# Mutating a minibinder against a DUF465 protein

The target is a DUF465 domain-containing protein from Acidobacteriota.

Target sequence: MPSRPSLPTFPSAAGGAACQSVRGGLTDEEVAIAREIRALKEEERALRRALREAERDQRPALQARLAALRAQGLELVARREEARHRRMVLLGHEAP

Starting binder sequence: QLNKEIKKYYKKFKKKLEALLNNDADSLDYLSDDTEEILDKLDQLFIQSPTPSYPYYYYRRRYRRYLRRRR

Computed backbone of the complex, before any changes:
Amino acid sequence: MPSRPSLPTFPSAAGGAACQSVRGGLTDEEVAIAREIRALKEEERALRRALREAERDQRPALQARLAALRAQGLELVARREEARHRRMVLLGHEAP
Amino acid sequence: QLNKEIKKYYKKFKKKLEALLNNDADSLDYLSDDTEEILDKLDQLFIQSPTPSYPYYYYRRRYRRYLRRRR
Repeated sequence: MPSRPSLPTFPSAAGGAACQSVRGGLTDEEVAIAREIRALKEEERALRRALREAERDQRPALQARLAALRAQGLELVARREEARHRRMVLLGHEAP
Repeated sequence: QLNKEIKKYYKKFKKKLEALLNNDADSLDYLSDDTEEILDKLDQLFIQSPTPSYPYYYYRRRYRRYLRRRR
């Protein structure tokens, strides 16, 4: 595998005034999304327990709910990565 | 000096990314706490000690595009 893709490197804040969130953690947006993901993981565990105990005629509905929850999870993780990218652009670590 | 932590977490990241891109991983691995820890740690390490021999931000962008394409 090639080990050196040709990507531009953007300047960091190393030589200038510090960004407000450079030394902090996640933005409020990122924290909120992370909380939604944790809640979704709790709900997924509950659905899997319900599936283990479900009668045969109840299983398709529970499986459909689980699939919908997993699609929501993918959307949340994609949103978190976009929010992280926005933070990294503001900090000067990634290009827009 | 080679940063052992960067090498360790970068290898984990590449392994996960390659498995996801090749459909060799559990479709929910992108949600795992392990994946979150790896990505957060690498962000911290690369901000503190940029290491050009590891094209981390390029592969991080590929991960973000993968998630966008999948949803």

All structures and binding outcomes here are computed predictions, not measurements.

## Round 1: L31M+Y58E

Binder L31, in helix 2, rests against target G73 and V77 and makes a backbone hydrogen bond to K41. Binder Y58, in helix 4, has no lasting target contact.

The binder bearing L31M+Y58E is predicted to engage the target less tightly than the starting design, so both mutations are dropped. M31 keeps leucine's contacts and adds target L40, and E58 stays unengaged, but binder R64 loses its salt bridge to target E82. That loss may outweigh the added packing.

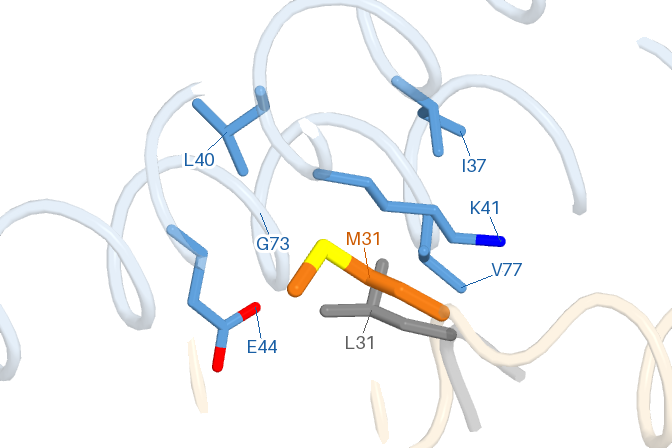
L31M is shown with the old side chain gray, the new one orange, and target residues including L40, K41, G73 and V77 blue. Here and below, any dashes link polar atoms that lie close in one sampled model; the text follows the consensus of the predictions, so the two can differ.

## Round 2: Y30F+S53N

Binder Y30, in helix 2, lies against target L74 and V77, while binder S53 sits in a loop without a steady partner.

The variant's predicted engagement fades sharply, and it is discarded. F30 only grazes target R80, and the bridge from binder R64 to target E82 disappears. Tyrosine's hydroxyl may help orient the ring, though S53N could also contribute.

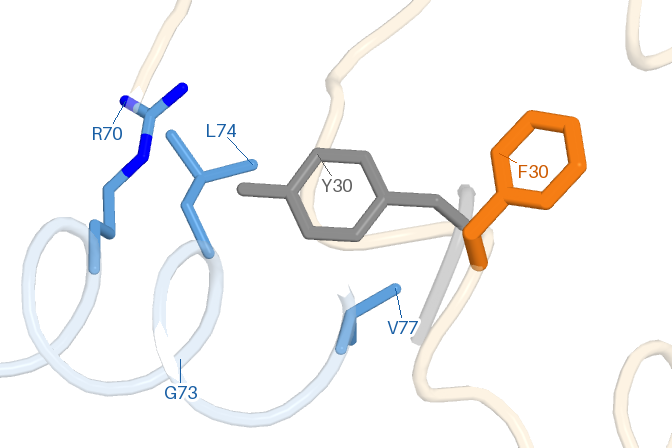
Y30F is shown with target R70, G73, L74 and V77.

## Round 3: E18M+Y59V

Neither binder E18, in helix 1, nor Y59, in helix 4, consistently touches the target.

In the presence of E18M+Y59V, modeled binding appears greatly diminished, so the starting design stays. Neither replacement engages the target, and target H93 trades binder Y57 for F46. These contacts do not explain so large a loss.

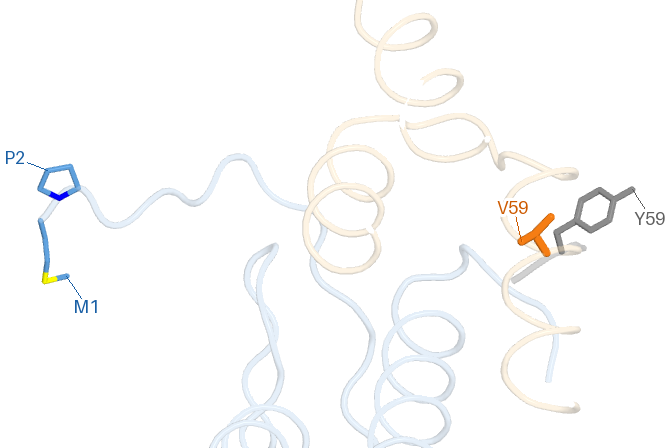
Y59V is shown with target M1 and P2.

## Round 4: Y30T+D43Q

Binder Y30 covers target L74 and V77. Binder D43, in helix 3, forms a salt bridge with target R84 and touches M88.

After Y30T+D43Q, the binder shows a large loss in predicted affinity, and the pair is dropped. The variant cannot be placed reliably on the target. Losing both an aromatic surface and a charge pair plausibly weakens separate parts of the interface.

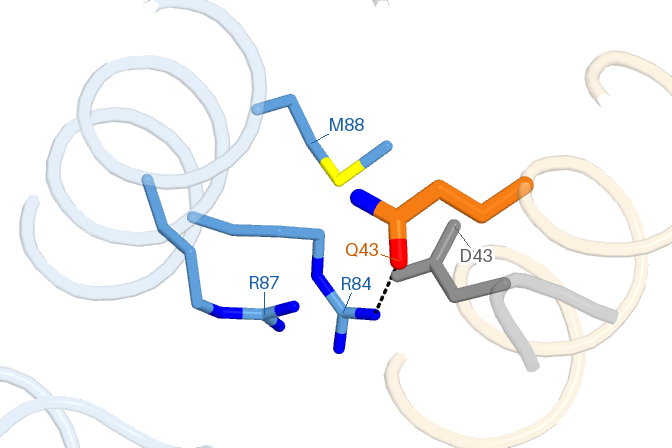
D43Q is shown with target R84, R87 and M88.

## Round 5: L31E+D43Y

Binder L31 meets the nonpolar surface at target G73 and V77, and binder D43 pairs with target R84.

Modeling suggests that, upon L31E+D43Y, the binder loses much of its affinity, so neither is kept. The pose shifts: E31 bridges to target R80 and keeps V77 but leaves G73, while Y43 touches target M88 without pairing with R84. The new salt bridge apparently cannot repay what is lost.

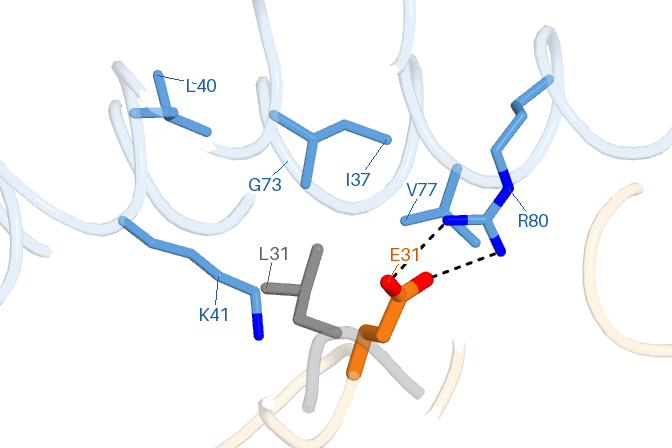
L31E is shown with target residues including K41, G73, V77 and R80.

## Round 6: Y57L+L67Q

In binder helix 4, Y57 contacts target H93 and E94, and L67 sits against target V77, A78 and E81.

The binder bearing Y57L+L67Q is predicted to engage far less tightly than the starting design, which stays. L57 only brushes its old partners, Q67 loses target E81, and the binder moves, drawing its D43 and I47 off target M88. A polar amide probably suits target V77 and A78 poorly, although the missing ring may matter too.

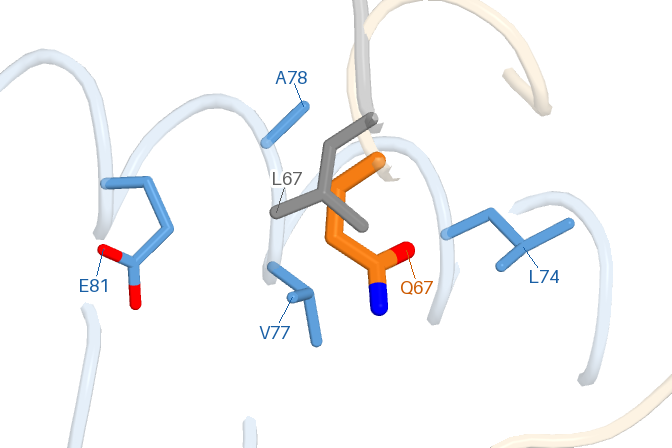
L67Q is shown with target L74, V77, A78 and E81.

## Round 7: L28K+R64H

Binder L28, in helix 2, touches target R70. Binder R64, in helix 4, lies along target E81, E82 and H85, forming a salt bridge with E82.

This variant's predicted engagement fades steeply, and it is set aside. In a shifted pose, K28 has no stable partner, and H64 touches target E81 and E82 without the bridge. Lysine may be repelled by target R70, while histidine lacks arginine's reach and dependable charge.

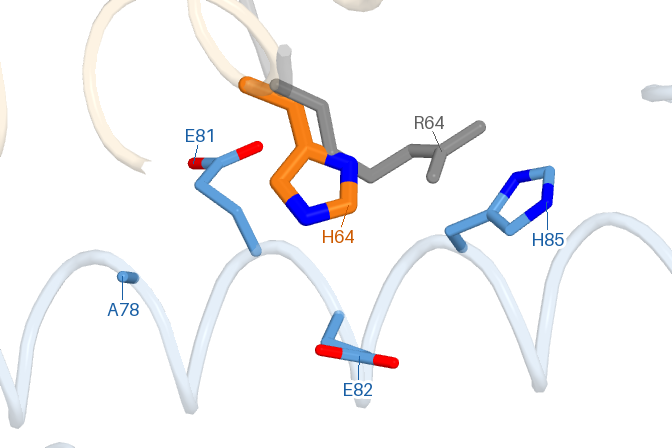
R64H is shown with target A78, E81, E82 and H85.

## Round 8: K14V+Y63L

Binder K14, in helix 1, makes no persistent target contact. Binder Y63, in helix 4, leans on target E81.

In the presence of K14V+Y63L, modeled binding appears enhanced, making this the best design so far. V14 stays off the interface, and L63 still meets target E81. Elsewhere, binder S27 gains a hydrogen bond to the backbone of target R70 and contact with L74, and binder L28 reaches target L40. Some contacts lapse, including binder E36's bridge to target R80. The smaller leucine may let helix 2 settle differently, but neither mutation can take sole credit.

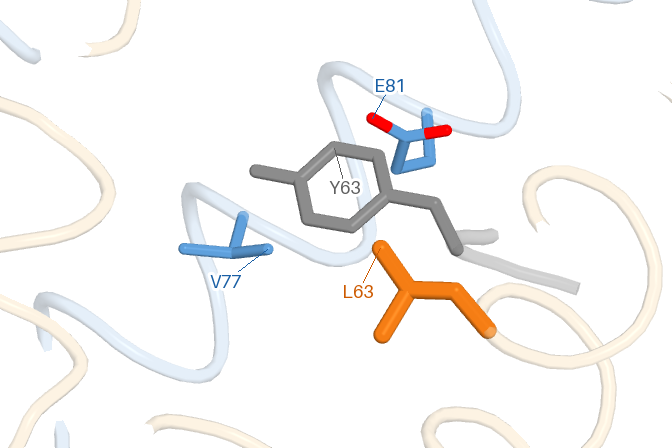
Y63L is shown with target V77 and E81.

## Round 9: D24Y+R64V

Binder D24 is a loop residue with no steady partner. Binder R64 now spans target E81, E82 and H85, hydrogen-bonding to H85 and bridging to E94, despite the nearby positive R84.

After D24Y+R64V, predicted affinity falls far below that of the best design so far, and both are dropped. No dependable pose emerges. Short, nonpolar valine cannot reproduce arginine's polar network, a likely cause, though D24Y may contribute.

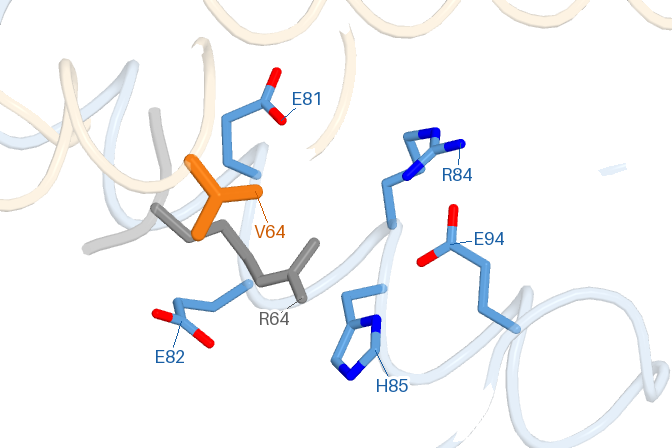
R64V is laid onto the earlier design's pose, with target E81, E82, R84, H85 and E94.

## Round 10: D24Y+L28R

Binder D24 has no regular target contact, whereas binder L28 nestles among target L40, E44 and R70.

Modeling suggests that, upon D24Y+L28R, the binder loses affinity heavily, so the pair is discarded. Its placement is again uncertain. Arginine may fit badly between target L40 and the positive R70, but D24Y, shared with round 9, could underlie both losses.

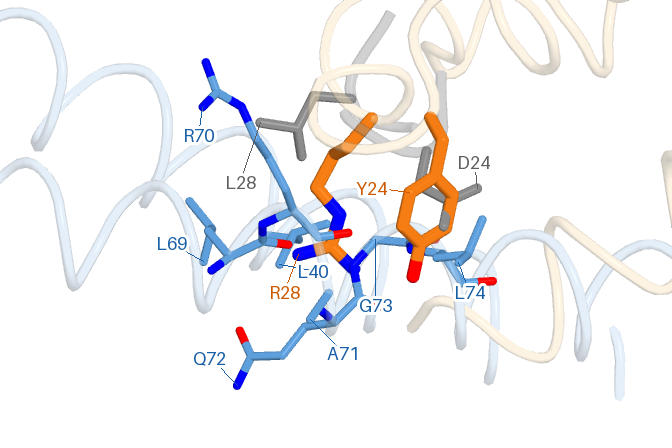
L28R and D24Y are laid onto the earlier design's pose, with target residues including L40, L69 and R70.

## Round 11: Y30F+R68N

Binder Y30 now touches target V77 and makes a backbone hydrogen bond to R80. Binder R68, in helix 4, forms a salt bridge with target E82.

The binder bearing Y30F+R68N is predicted to engage less tightly than the best design so far and is not kept. F30 preserves tyrosine's contacts, while N68 hydrogen-bonds to target E82. Giving up the charge pair may cost affinity, as may removing the hydroxyl.

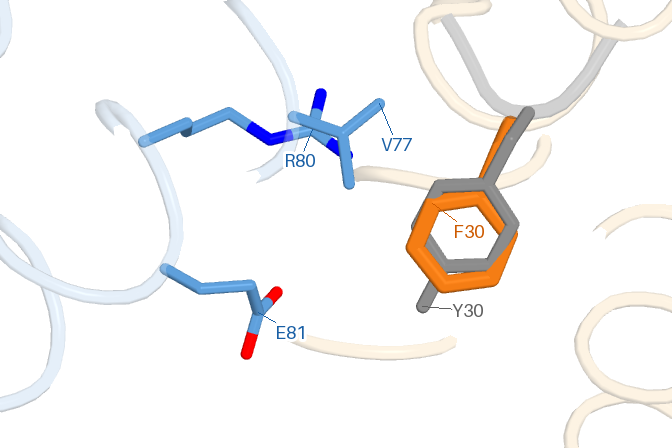
Y30F is shown with target V77, R80 and E81.

## Round 12: S27A+Y30F

Binder S27, in helix 2, hydrogen-bonds to the backbone of target R70 and touches G73 and L74. Binder Y30 contacts target V77 and R80.

The variant's predicted engagement fades, and it is dropped. A27 keeps the packing without the hydrogen bond, and F30 retains tyrosine's contacts. Each mutation removes a hydroxyl, and this round alone cannot say which matters.

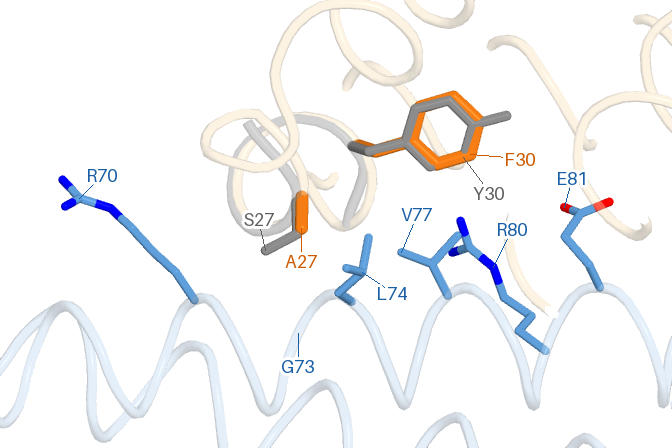
S27A and Y30F are shown with target residues including R70, G73, L74, V77 and R80.

## Round 13: S27E+R64Q

Binder S27 sits close to target R70, G73 and L74, while binder R64 makes polar links to target H85 and E94.

In the presence of S27E+R64Q, modeled binding appears severely diminished, so neither carries forward. E27 touches only target L74, Q64 holds no steady contact, and binder I47 leaves target M88. Glutamate may be too bulky here, and neutral glutamine cannot replace a salt bridge.

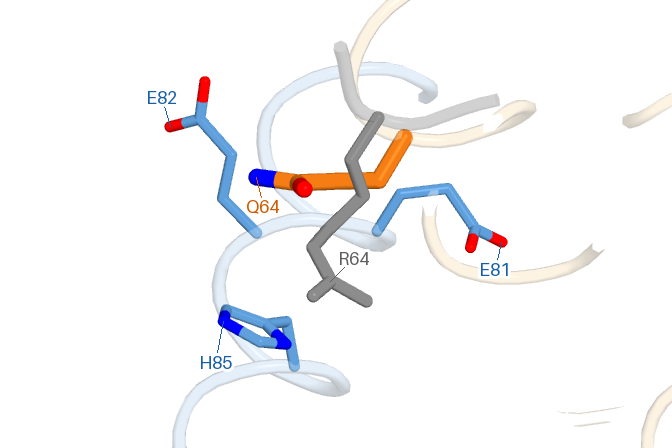
R64Q is shown with target E81, E82 and H85, with the old binder laid onto the new pose.

## Round 14: R60Y+L67M

In binder helix 4, R60 bridges to target E81 and lies against R84. Binder L67 covers target L74, V77 and A78.

After R60Y+L67M, the binder shows a large loss in expected affinity, and the pair is rejected. The pose changes, and neither new residue stays in contact. Removing a charge pair and a well-fitted leucine together probably unseats this part of the helix.

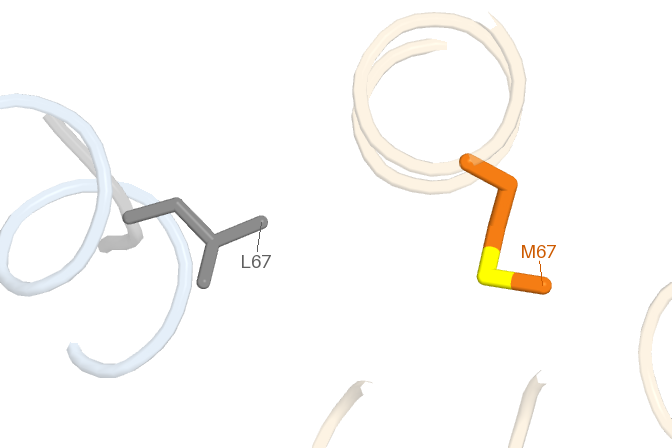
L67M is shown with the old binder laid onto the new pose and no target residue near enough to draw.

## Round 15: S27A+R70Q

Binder S27 touches target G73 and L74 and hydrogen-bonds to the backbone of target R70. The binder's own R70, in helix 4, currently has no stable partner.

Modeling suggests that, upon S27A+R70Q, the binder gains affinity, and this becomes the best design so far. A27 keeps its packing, and Q70 meets target L74, although binder Y30 loses its bond to target R80. Shedding a positive charge may help against this arginine-rich target. Since S27A also appears in round 12's loss, serine's hydrogen bond seems dispensable, but alanine itself is not shown to help.

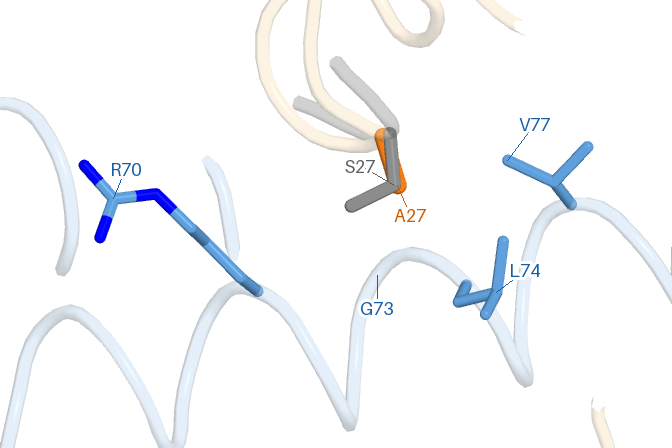
S27A is shown with target R70, G73, L74 and V77.

## Round 16: E36K+R71Y

Binder E36, in helix 3, only skims target R80. The binder's terminal R71 bridges to target E75 and touches A78.

The binder bearing E36K+R71Y is predicted to engage far less tightly than the best design so far and is discarded. With no trustworthy pose, the reasons are tentative: lysine may repel target R80, and tyrosine cannot balance the charge of target E75.

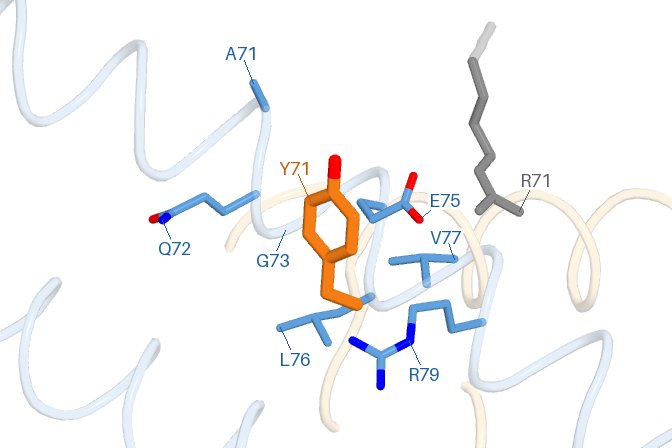
R71Y is laid onto the earlier design's pose, with target residues including Q72, E75 and R79.

## Round 17: D26W+L39S

Binder D26, in a loop, forms a salt bridge with target R70. Binder L39, in helix 3, lightly brushes target R80 and E81.

The variant's predicted engagement fades greatly, and both mutations are dropped. Its position on the target is unresolved. Tryptophan removes a charge pair, and serine may weaken the binder's helix or its internal packing.

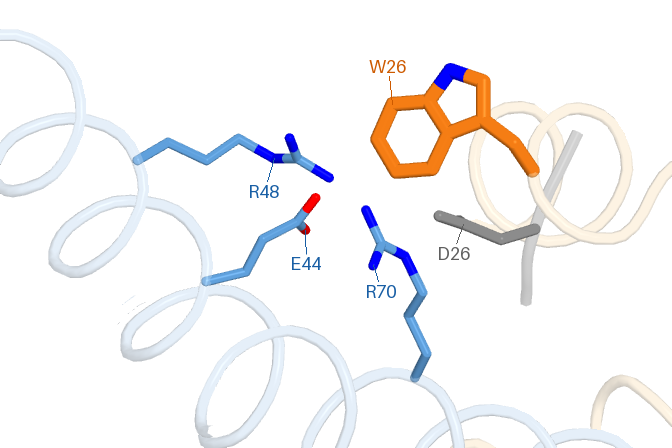
D26W is laid onto the earlier design's pose, with target E44, R48 and R70.

## What this target wants from a binder

The best design overall carries K14V+S27A+Y63L+R70Q and is predicted to bind far better than the start, with a confidently modeled interface.

Final sequence: QLNKEIKKYYKKFVKKLEALLNNDADALDYLSDDTEEILDKLDQLFIQSPTPSYPYYYYRRRLRRYLRRQR

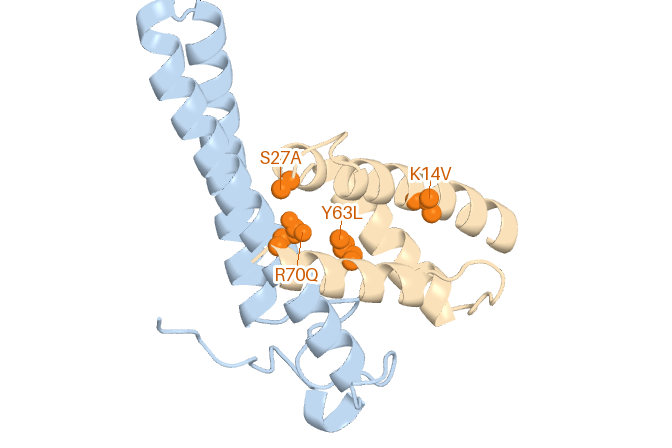
The final complex shows the target in pale blue, the binder in pale orange, and side chains that differ from the start as orange spheres.

Because the mutations come in pairs, preferences at single positions remain inferences. The predictions favor nonpolar cover over target I37, L40, G73, L74, V77 and A78, supplied by binder leucines at 28, 31 and 67, tyrosine at 30, and a small residue at 27. Binder L63 and a neutral Q70 fit alongside them.

Around that patch, the predictions favor complementary charges. Acidic binder D26 and D43 face target R70 and R84, while binder R60, R64, R68 and R71 face target E81, E94, E82 and E75, respectively. Binder I47 and Y57 add bulky side chains against target M88, H93 and E94.

The predictions disfavor removing those charge pairs, putting charges at binder 27, 28 or 31, and assuming that conservative swaps such as Y30F are harmless. Even positions with no steady target contact, such as binder 18 and 59, deserve caution.